Mutational analysis of a minibinder against a bacterial NADH:ubiquinone oxidoreductase 30 kDa subunit domain-containing protein

Target sequence: MSLSAIKQKLAEIAVRSADAASPVPLAVDTAHAVRGTDLDVTVPPERVTDAARVLDEAAFMLESITGVDFIAEGQMEVVYDYTFTASGERVAIRARVPRAKPELPTVCGIHPGANWHERETHDFFGIVFTGHPDLIPLLLPEDADFHPLRKDYGA

Starting minibinder, 63 residues: MMTREEIDEKLREALLKAKKTGDFTETYELVKQLVREHPEEFPGVDPEVLGQFFLYQNRYWNQ

Structure prediction before any mutation:
């Protein structure tokens, strides 16, 4: 499946821009040399499993999950980096959740490699992947209630 | 040898430095070293997979 076809499928679930007369999907071609991705798509957090299925059907591999702490906006963002190894093409899926309750569905049922990536992201950002079979700390102490990649940690 | 408390402190120091500079490359190398040297503290953890998490921070941290 081409990036153009992937973009068309993801446009059906993408968050819509609010700054146009007709809202458009937030599915943006990106310059690989500048951003390290070829396509960035923002989806509602409840639709991350739908995005995961599109990339799985396209034979993309989930290479990484991480977080971004948009503390000034009161949000966390989860970023899923998908790669098609044969071409080096990369797709980033982004989802925003409230920082106060940073929860979204696990994609482990679609991409088994997500298991460890979701544990890492939970450790360092405190983002909860609902339905994860074993969301326990990977690096932090067992009883840790702090998340060191949050922007206000260590301030 | 190094205690768990010493491991945690070393990681904490590296993370605070990386957060100030926006460069997680040293954290990537340190995490791989810590997991390789202390597998009992990180059961089942692949040092390369965990280390790569911190390299991906370089892409997104400054947004």
């Amino acid at each position: 499946m081409s990036l153009s076809a992937i973009k068309q499928k993801l446009a059906e679930i993408a968050v819509r821009s609010a700054d146009a007369a007709s809202p458009v999907p937030l599915a943006v071609d990106t310059a690989h040399a500048v951003r390290g991705t070829d396509l960035d798509v923002t989806v509602p957090p409840e639709r991350v499993t739908d995005a995961a299925r599109v990339l799985d059907e396209a034979a993309f591999m989930l290479e990484s999950i991480t977080g971004v702490d948009f503390i000034a906006e009161g949000q966390m963002e989860v970023v899923y980096d998908y790669t098609f190894t044969a071409s080096g093409e990369r797709v980033a899926i982004r989802a925003r959740v409230p920082r106060a309750k940073p929860e979204l569905p696990t994609v482990c049922g679609i991409h088994p490699g997500a298991n460890w990536h979701e544990r890492e992201t939970h450790d360092f950002f405190g983002i909860v992947f609902t339905g994860h079979p074993d969301l326990i700390p990977l690096l932090l102490p067992e009883d840790a209630d702090f998340h060191p990649l949050r922007k206000d940690y260590g301030a | 040898m190094m205690t768990r408390e010493e491991i945690d402190e070393k990681l904490r120091e590296a993370l605070l430095k990386a957060k100030k500079t926006g460069d997680f490359t040293e954290t990537y190398e340190l995490v791989k070293q810590l997991v390789r040297e202390h597998p009992e503290e990180f059961p089942g953890v692949d040092p390369e997979v965990l280390g790569q998490f911190f390299l991906y921070q370089n892409r997104y941290w400054n947004q």

The site on the target, a bacterial protein containing an NADH:ubiquinone oxidoreductase 30 kDa subunit domain, spans strands, a helix and loops. The strands present Glu63, Ser64, Thr66, Asp81, Arg90 and Arg94 alongside Val68 and Val79. The helix contributes Trp116, Glu120, Phe124 and Phe125, and the loops run from Leu138 to Pro141 and from Pro148 to Tyr153. The binder lays its third helix across the target's strands and helix, while its first helix meets the loops.

All structures and binding changes here are computational predictions, not laboratory measurements. Each variant is made from, and compared with, the best design so far, termed the incumbent.

1. Arg59→Glu + Trp61→Asn is expected to weaken binding. In the binder's third helix, position 59 trades a salt bridge to target Asp81 for one to Arg90, previously a like-charged neighbour. Asn61 hydrogen-bonds to the backbone of target Gly67 but gives up the tryptophan's contact with Leu149 and Lys151. That lost nonpolar surface may be the cost, although neither mutation is isolated.

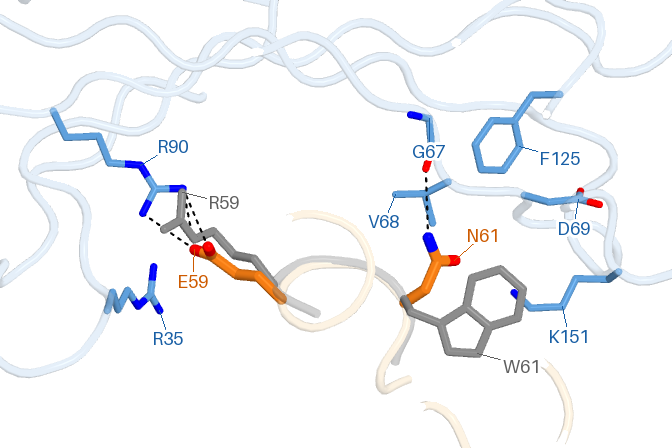
Arg59→Glu + Trp61→Asn near target Gly67, Arg90 and Lys151, with old side chains gray, new ones orange and target residues blue. In every panel, a dashed line is a polar contact in that particular model; some don't hold up in repeat predictions, and the text doesn't count them.

2. If the binder takes on Lys19→Arg + Gln63→Val, its engagement with the target will likely be preserved. In the first helix, arginine reproduces the lysine's hydrogen bonds to the backbone of target Pro148, Arg150 and Tyr153, suggesting that either long donor serves. The binder's terminal residue loses its hydrogen bond to target Arg94. The incumbent stays.

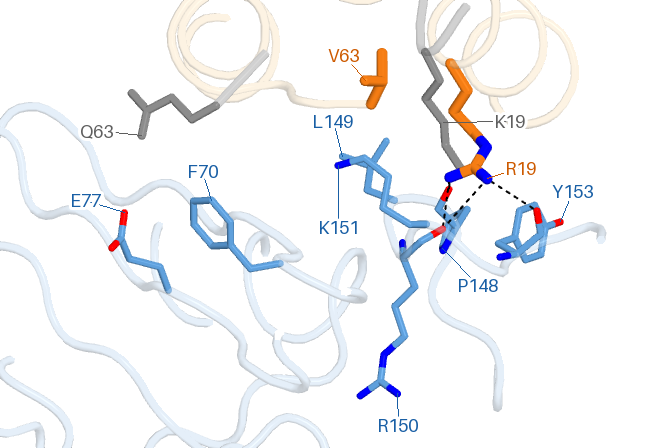
Lys19→Arg + Gln63→Val with target Phe70, Pro148, Arg150 and Tyr153.

3. The Val49→Thr + Tyr56→Lys variant is predicted to bind about as well and is not retained. Binder position 49 only grazes target His117 and Glu120 in either form. Lys56 replaces the tyrosine's hydrogen bonds to target Glu63 and Arg90 with one to Ser64 and a salt bridge to Asp81, plausibly an even exchange despite the nearby charge of Arg90.

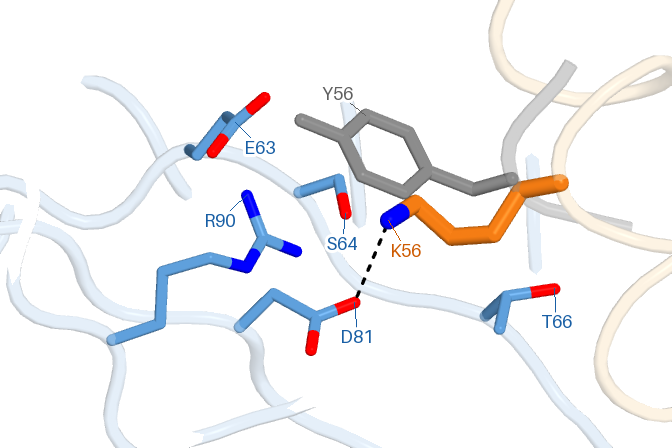
Tyr56→Lys among target Glu63, Ser64, Asp81 and Arg90.

4. Phe24→Ile + Val45→Phe is expected to weaken binding greatly. In the incumbent, Phe24 of the second helix rests on target Leu149, and loop residue Val45 lies against target Trp116 and Leu138. The variant cannot be placed reliably on the target, so its contacts offer no explanation.

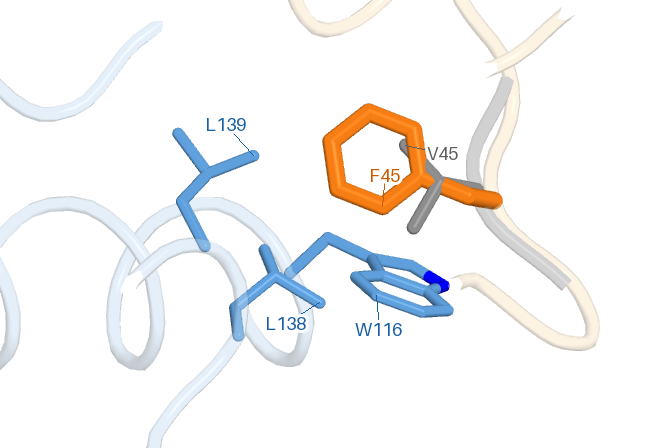
Val45→Phe beside target Trp116, Leu138 and Leu139.

5. If the binder takes on His38→Asn, its engagement will likely be preserved. Neither side chain at this loop position makes lasting contact with the target, which fits the neutral result. The mutation is not carried forward.

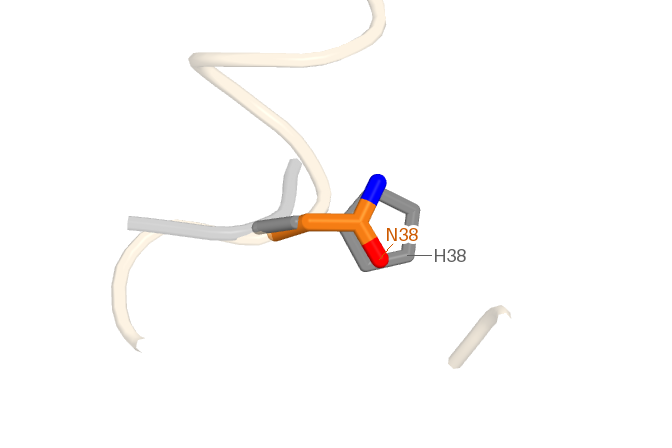
His38→Asn, with no target residue near enough to draw.

6. The Phe24→Trp + Phe53→Asp variant is predicted to bind about as well, leaving the incumbent in place. Trp24 maintains contact with target Leu149. Asp53, in the third helix, abandons a broad patch including target Phe124 and Phe125, and hydrogen-bonds to Ser64 and His117 beside the like-charged Glu120. The new bonds or the larger ring at 24 may compensate, but the contacts do not fully explain this tolerance.

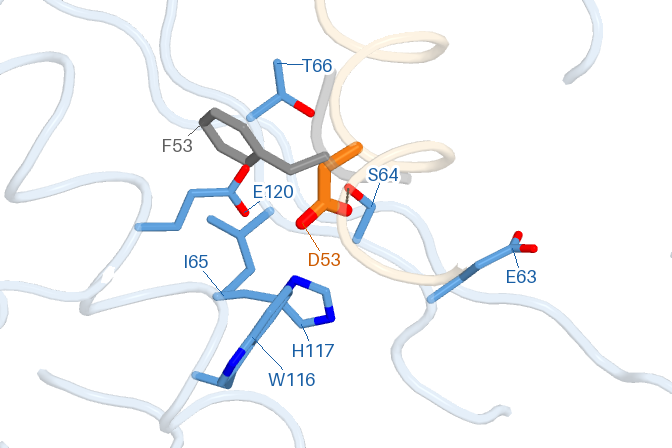
Phe53→Asp near target Ser64, His117 and Glu120.

7. Lys19→Val + Trp61→Met is expected to weaken binding. Valine cannot donate the lysine's hydrogen bonds to the target's loop backbone, and methionine removes the ring that lies against target Leu149 and Lys151. Either loss could matter, but no dependable bound arrangement emerges to distinguish them.

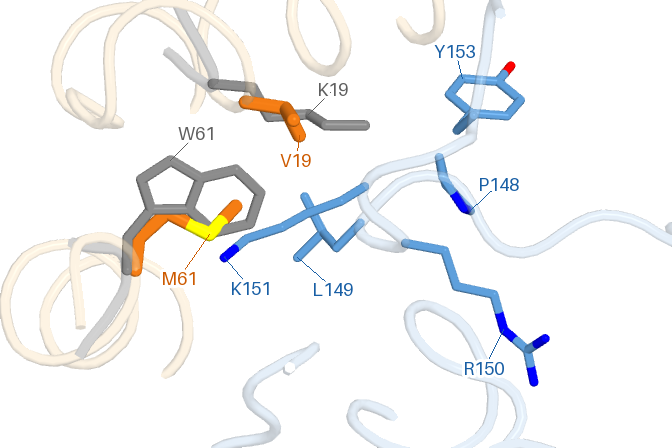
Lys19→Val + Trp61→Met with target Pro148, Leu149, Lys151 and Tyr153.

8. If the binder takes on Leu15→Val + Tyr60→Thr, its engagement will likely be preserved. Val15 keeps target Pro148 and exchanges Phe124 for Leu149. The binder's Tyr60 covers target Thr66, Val68, Val79, Asp81 and Arg94, whereas threonine reaches only Val68. Extensive contact thus need not make a residue indispensable. The incumbent is unchanged.

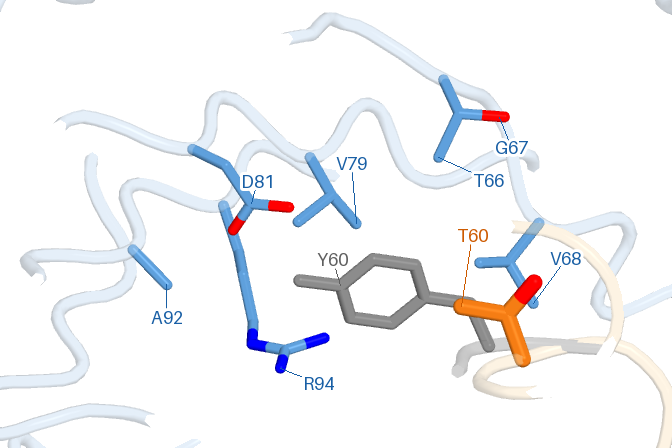
Tyr60→Thr over target Val68, Val79, Asp81 and Arg94.

9. The Lys19→Tyr + Gly44→Trp variant is predicted to bind far worse. It removes the amine that bonds to the target's loop backbone and puts a bulky ring on a binder loop position that only brushes target Trp116. The modelled complex is too uncertain to reveal the cause.

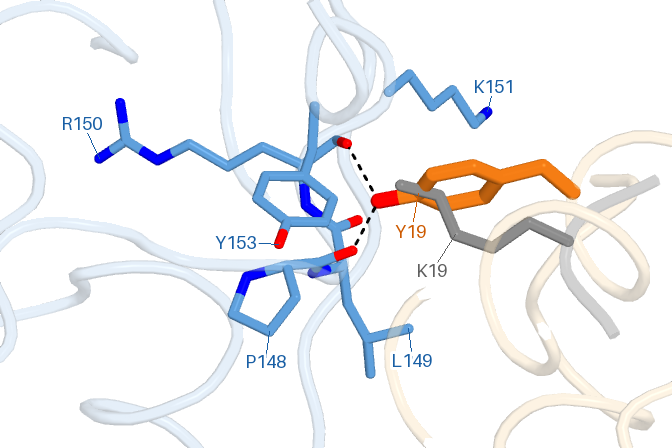
Lys19→Tyr beside target Pro148, Arg150 and Tyr153.

10. Val45→Trp + Phe53→Tyr is expected to leave binding as it is, and is not adopted. Trp45 still meets target Trp116 and Leu138, suggesting room for a large ring. Tyr53 stays against target Glu120 and Phe124 and adds a hydrogen bond to Thr121, perhaps offsetting lost contact with Thr66, Phe125 and Leu149.

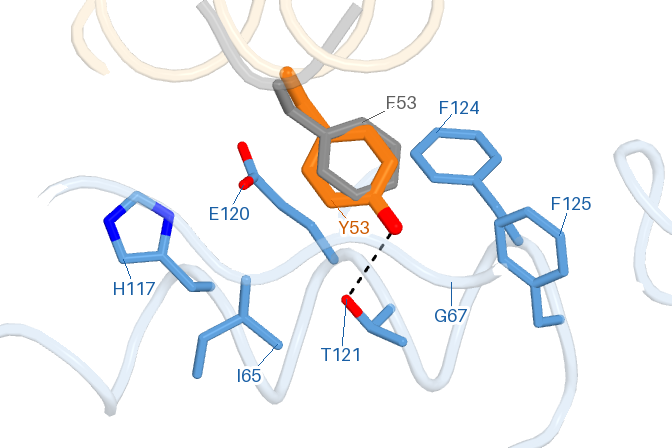
Phe53→Tyr among target Glu120, Thr121, Phe124 and Phe125.

11. If the binder takes on Arg12→Leu + Gln57→Met, its engagement will likely be greatly enhanced. In the first helix, position 12 exchanges a hydrogen bond to target Tyr153 for nonpolar contact with Phe146 and Pro148. In the third, Met57 forgoes the glutamine's bond to target Thr66 while remaining against Phe125 and Leu149. Both mutations match hydrophobic side chains to hydrophobic surface, a probable source of the gain, though their shares are unknown. This variant becomes the incumbent.

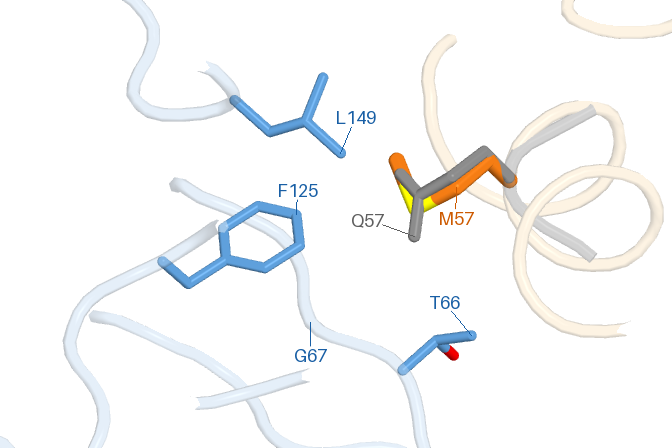
Gln57→Met near target Thr66, Phe125 and Leu149.

12. The Arg59→Pro variant is predicted to bind worse. The arginine's contact with target Gly36 disappears, binder Phe53 loses target Phe125 and Leu149, and binder Tyr56 loses its hydrogen bond to target Arg90. Proline lacks the backbone hydrogen that helices use, so these wider changes may reflect a distorted third helix.

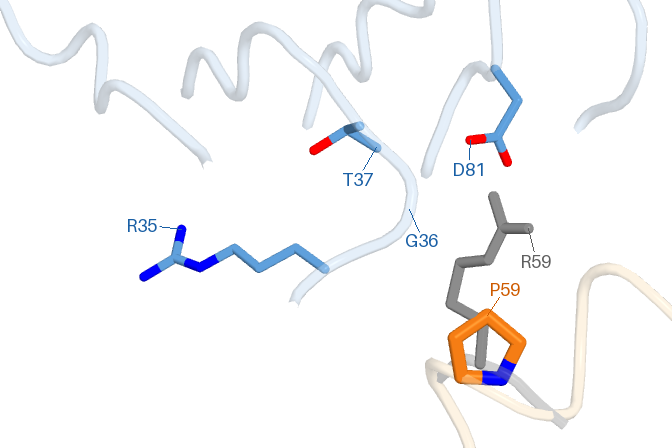
Arg59→Pro near target Arg35, Gly36 and Asp81.

13. Val45→Phe + Gln52→Arg is expected to improve binding. Both original residues make only glancing contact in the incumbent. Phe45 now settles against target Trp116 and Leu138, Arg52 hydrogen-bonds to the backbone of target Glu63, and binder Val49 and Leu50 also reach Trp116. The longer side chains apparently close gaps. Phe45 also appears in the unfavorable variant 4, so its partner mutation or background evidently matters. Both mutations enter the incumbent.

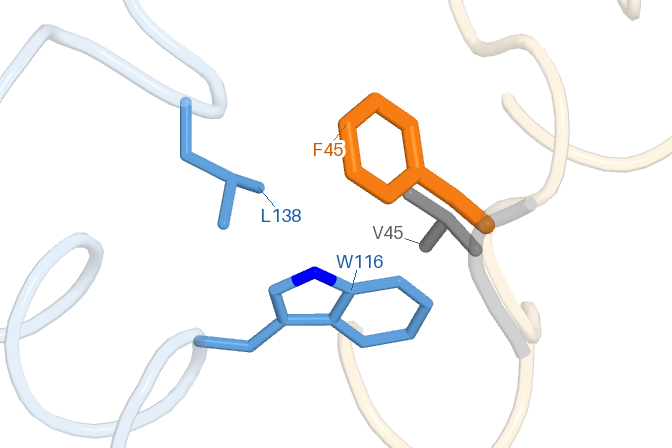
Val45→Phe with target Trp116 and Leu138.

14. If the binder takes on Leu11→Tyr + Lys19→Ile, its engagement will likely be severely impaired. Tyr11 keeps target Leu139 and adds Phe124. Ile19 touches target Leu149 but forfeits the backbone hydrogen bonds, and binder Leu12 loses target Pro148 and Tyr153. Together with variants 2, 7 and 9, this suggests that a long cationic donor at 19 secures the first helix, although no variant changes that position alone.

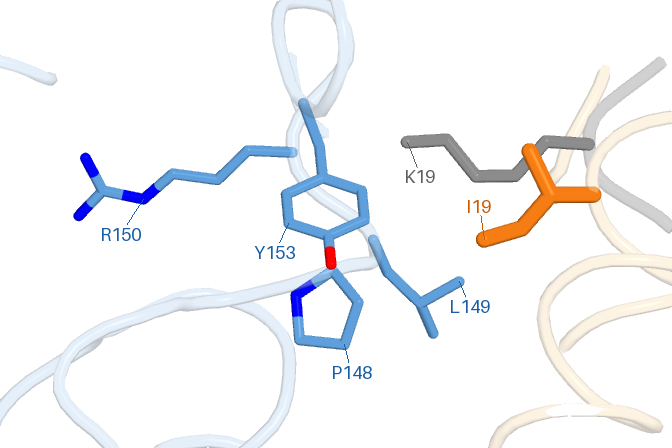
Lys19→Ile beside target Pro148, Leu149, Arg150 and Tyr153.

15. The Asp8→Asn variant is predicted to bind better and becomes the incumbent. Either side chain rests on target Pro141, but binder Arg4 gains a hydrogen bond to the backbone of target Leu138, and binder Leu11 reaches target Phe124. Removing a charge with little change in size may let the first helix sit more comfortably against this largely nonpolar loop.

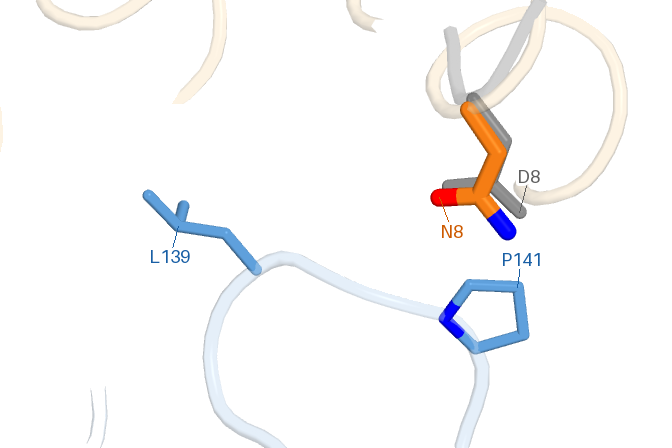
Asp8→Asn beside target Leu139 and Pro141.

16. Arg52→Tyr + Phe53→Asp is expected to weaken binding greatly. Tyr52 still hydrogen-bonds to target Glu63, though no longer to its backbone. Asp53 again bonds to target Ser64 and His117, leaving Phe124 and Phe125 and placing negative charge beside Glu120. Lost aromatic contact and repulsion may contribute, but variant 6 tolerates the same aspartate, so any penalty appears to depend on the accompanying residues.

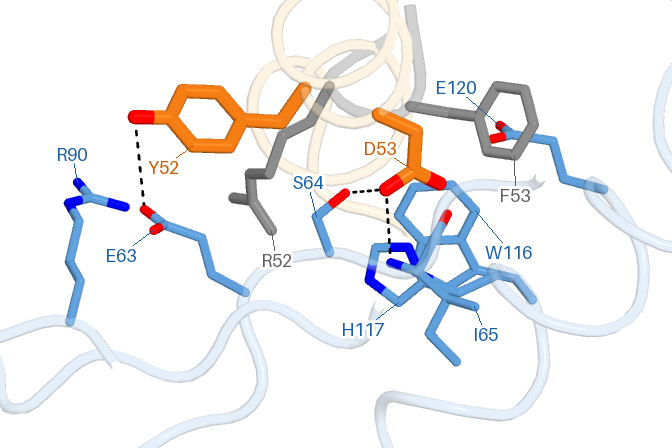
Arg52→Tyr + Phe53→Asp with target Glu63, Ser64, His117 and Glu120.

17. If the binder takes on Phe53→Leu + Tyr56→Arg, its engagement will likely be impaired. Of the broad target patch under the phenylalanine, Leu53 retains only Glu120. Arg56 forms a salt bridge with target Glu63 but sits near the like-charged Arg90, formerly a hydrogen-bond partner. Since variant 3 tolerates a positive charge at 56, reduced burial at 53 is a plausible, unproven cause.

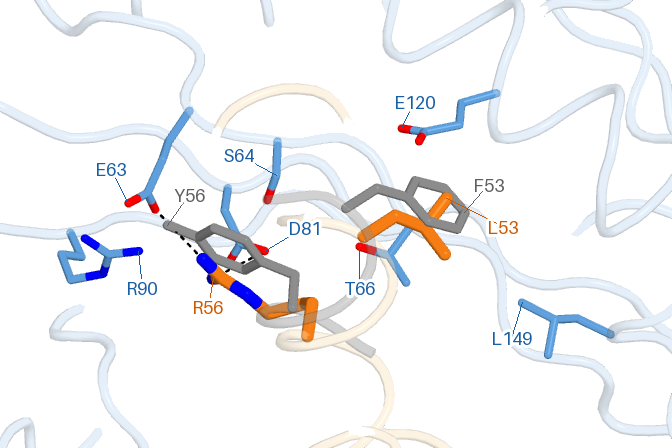
Phe53→Leu + Tyr56→Arg near target Glu63, Arg90 and Glu120.

18. The Leu50→Phe variant is predicted to bind far worse. The ring keeps target Glu120 and Leu138 but exchanges Trp116 for Leu139. Meanwhile binder Val31, Val49 and Arg52 lose their respective links to target Leu139, Trp116 and the Glu63 backbone. The added bulk in the third helix probably displaces its neighbours.

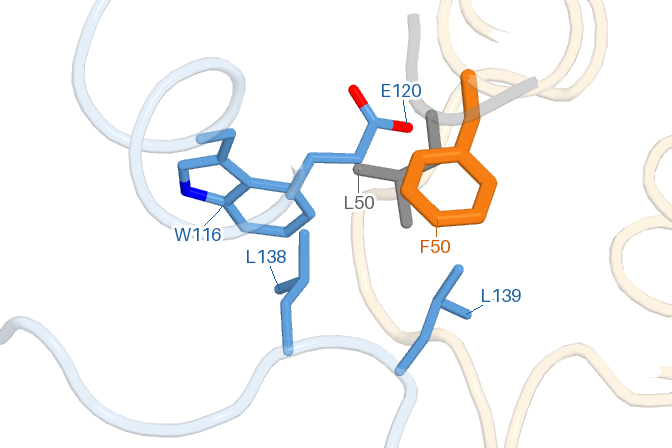
Leu50→Phe among target Trp116, Glu120, Leu138 and Leu139.

19. Asn8→Trp + Phe45→Val is expected to weaken binding. Trp8 spreads beyond target Pro141 to Phe124, Leu140, Phe146 and Pro148, but binder Leu11 and Leu12 lose Phe124 and Pro148, respectively. Val45 keeps target Trp116 and loses Leu138. The tryptophan may largely take over surface already covered, while the valine covers less.

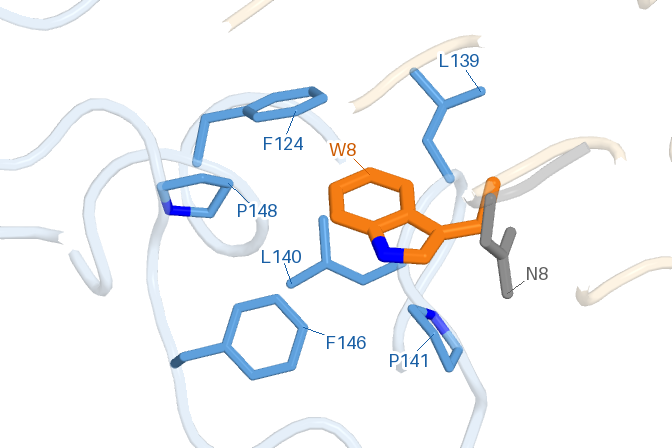
Asn8→Trp with target Phe124, Pro141, Phe146 and Pro148.

The best design is variant 15, which carries Asp8→Asn + Arg12→Leu + Val45→Phe + Gln52→Arg + Gln57→Met. Its interface is modelled with confidence, and it is predicted to bind far better than the starting design.

Final sequence: MMTREEINEKLLEALLKAKKTGDFTETYELVKQLVREHPEEFPGFDPEVLGRFFLYMNRYWNQ

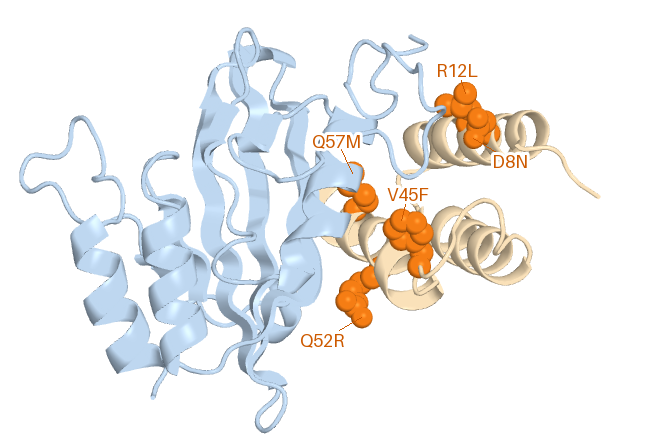
The final complex, with the target pale blue, the binder pale orange and side chains that differ from the start as orange spheres.

The predictions favor a binder that covers the target's hydrophobic surface and hydrogen-bonds to its exposed backbone. In the first helix, this means neutral asparagine at 8, leucine at 12 against target Pro148, and lysine or arginine at 19 for the loop backbone. Further along, they favor phenylalanine at 45 and leucine at 50 against target Trp116 and Leu138, arginine at 52 for the target's Glu63 backbone, and methionine at 57 against target Phe125 and Leu149. The gains at 12 and 57, and at 45 and 52, are established only as pairs. An aromatic residue is the safest choice at 53, whereas 56, 60 and 63 accept substitutions in the starting background. The predictions argue against uncharged replacements at 19, phenylalanine at 50, proline at 59 and, less certainly, removal of the binder's Trp61. Added bulk appears useful where it fills a gap, and costly where it displaces contacts that neighbouring residues already make.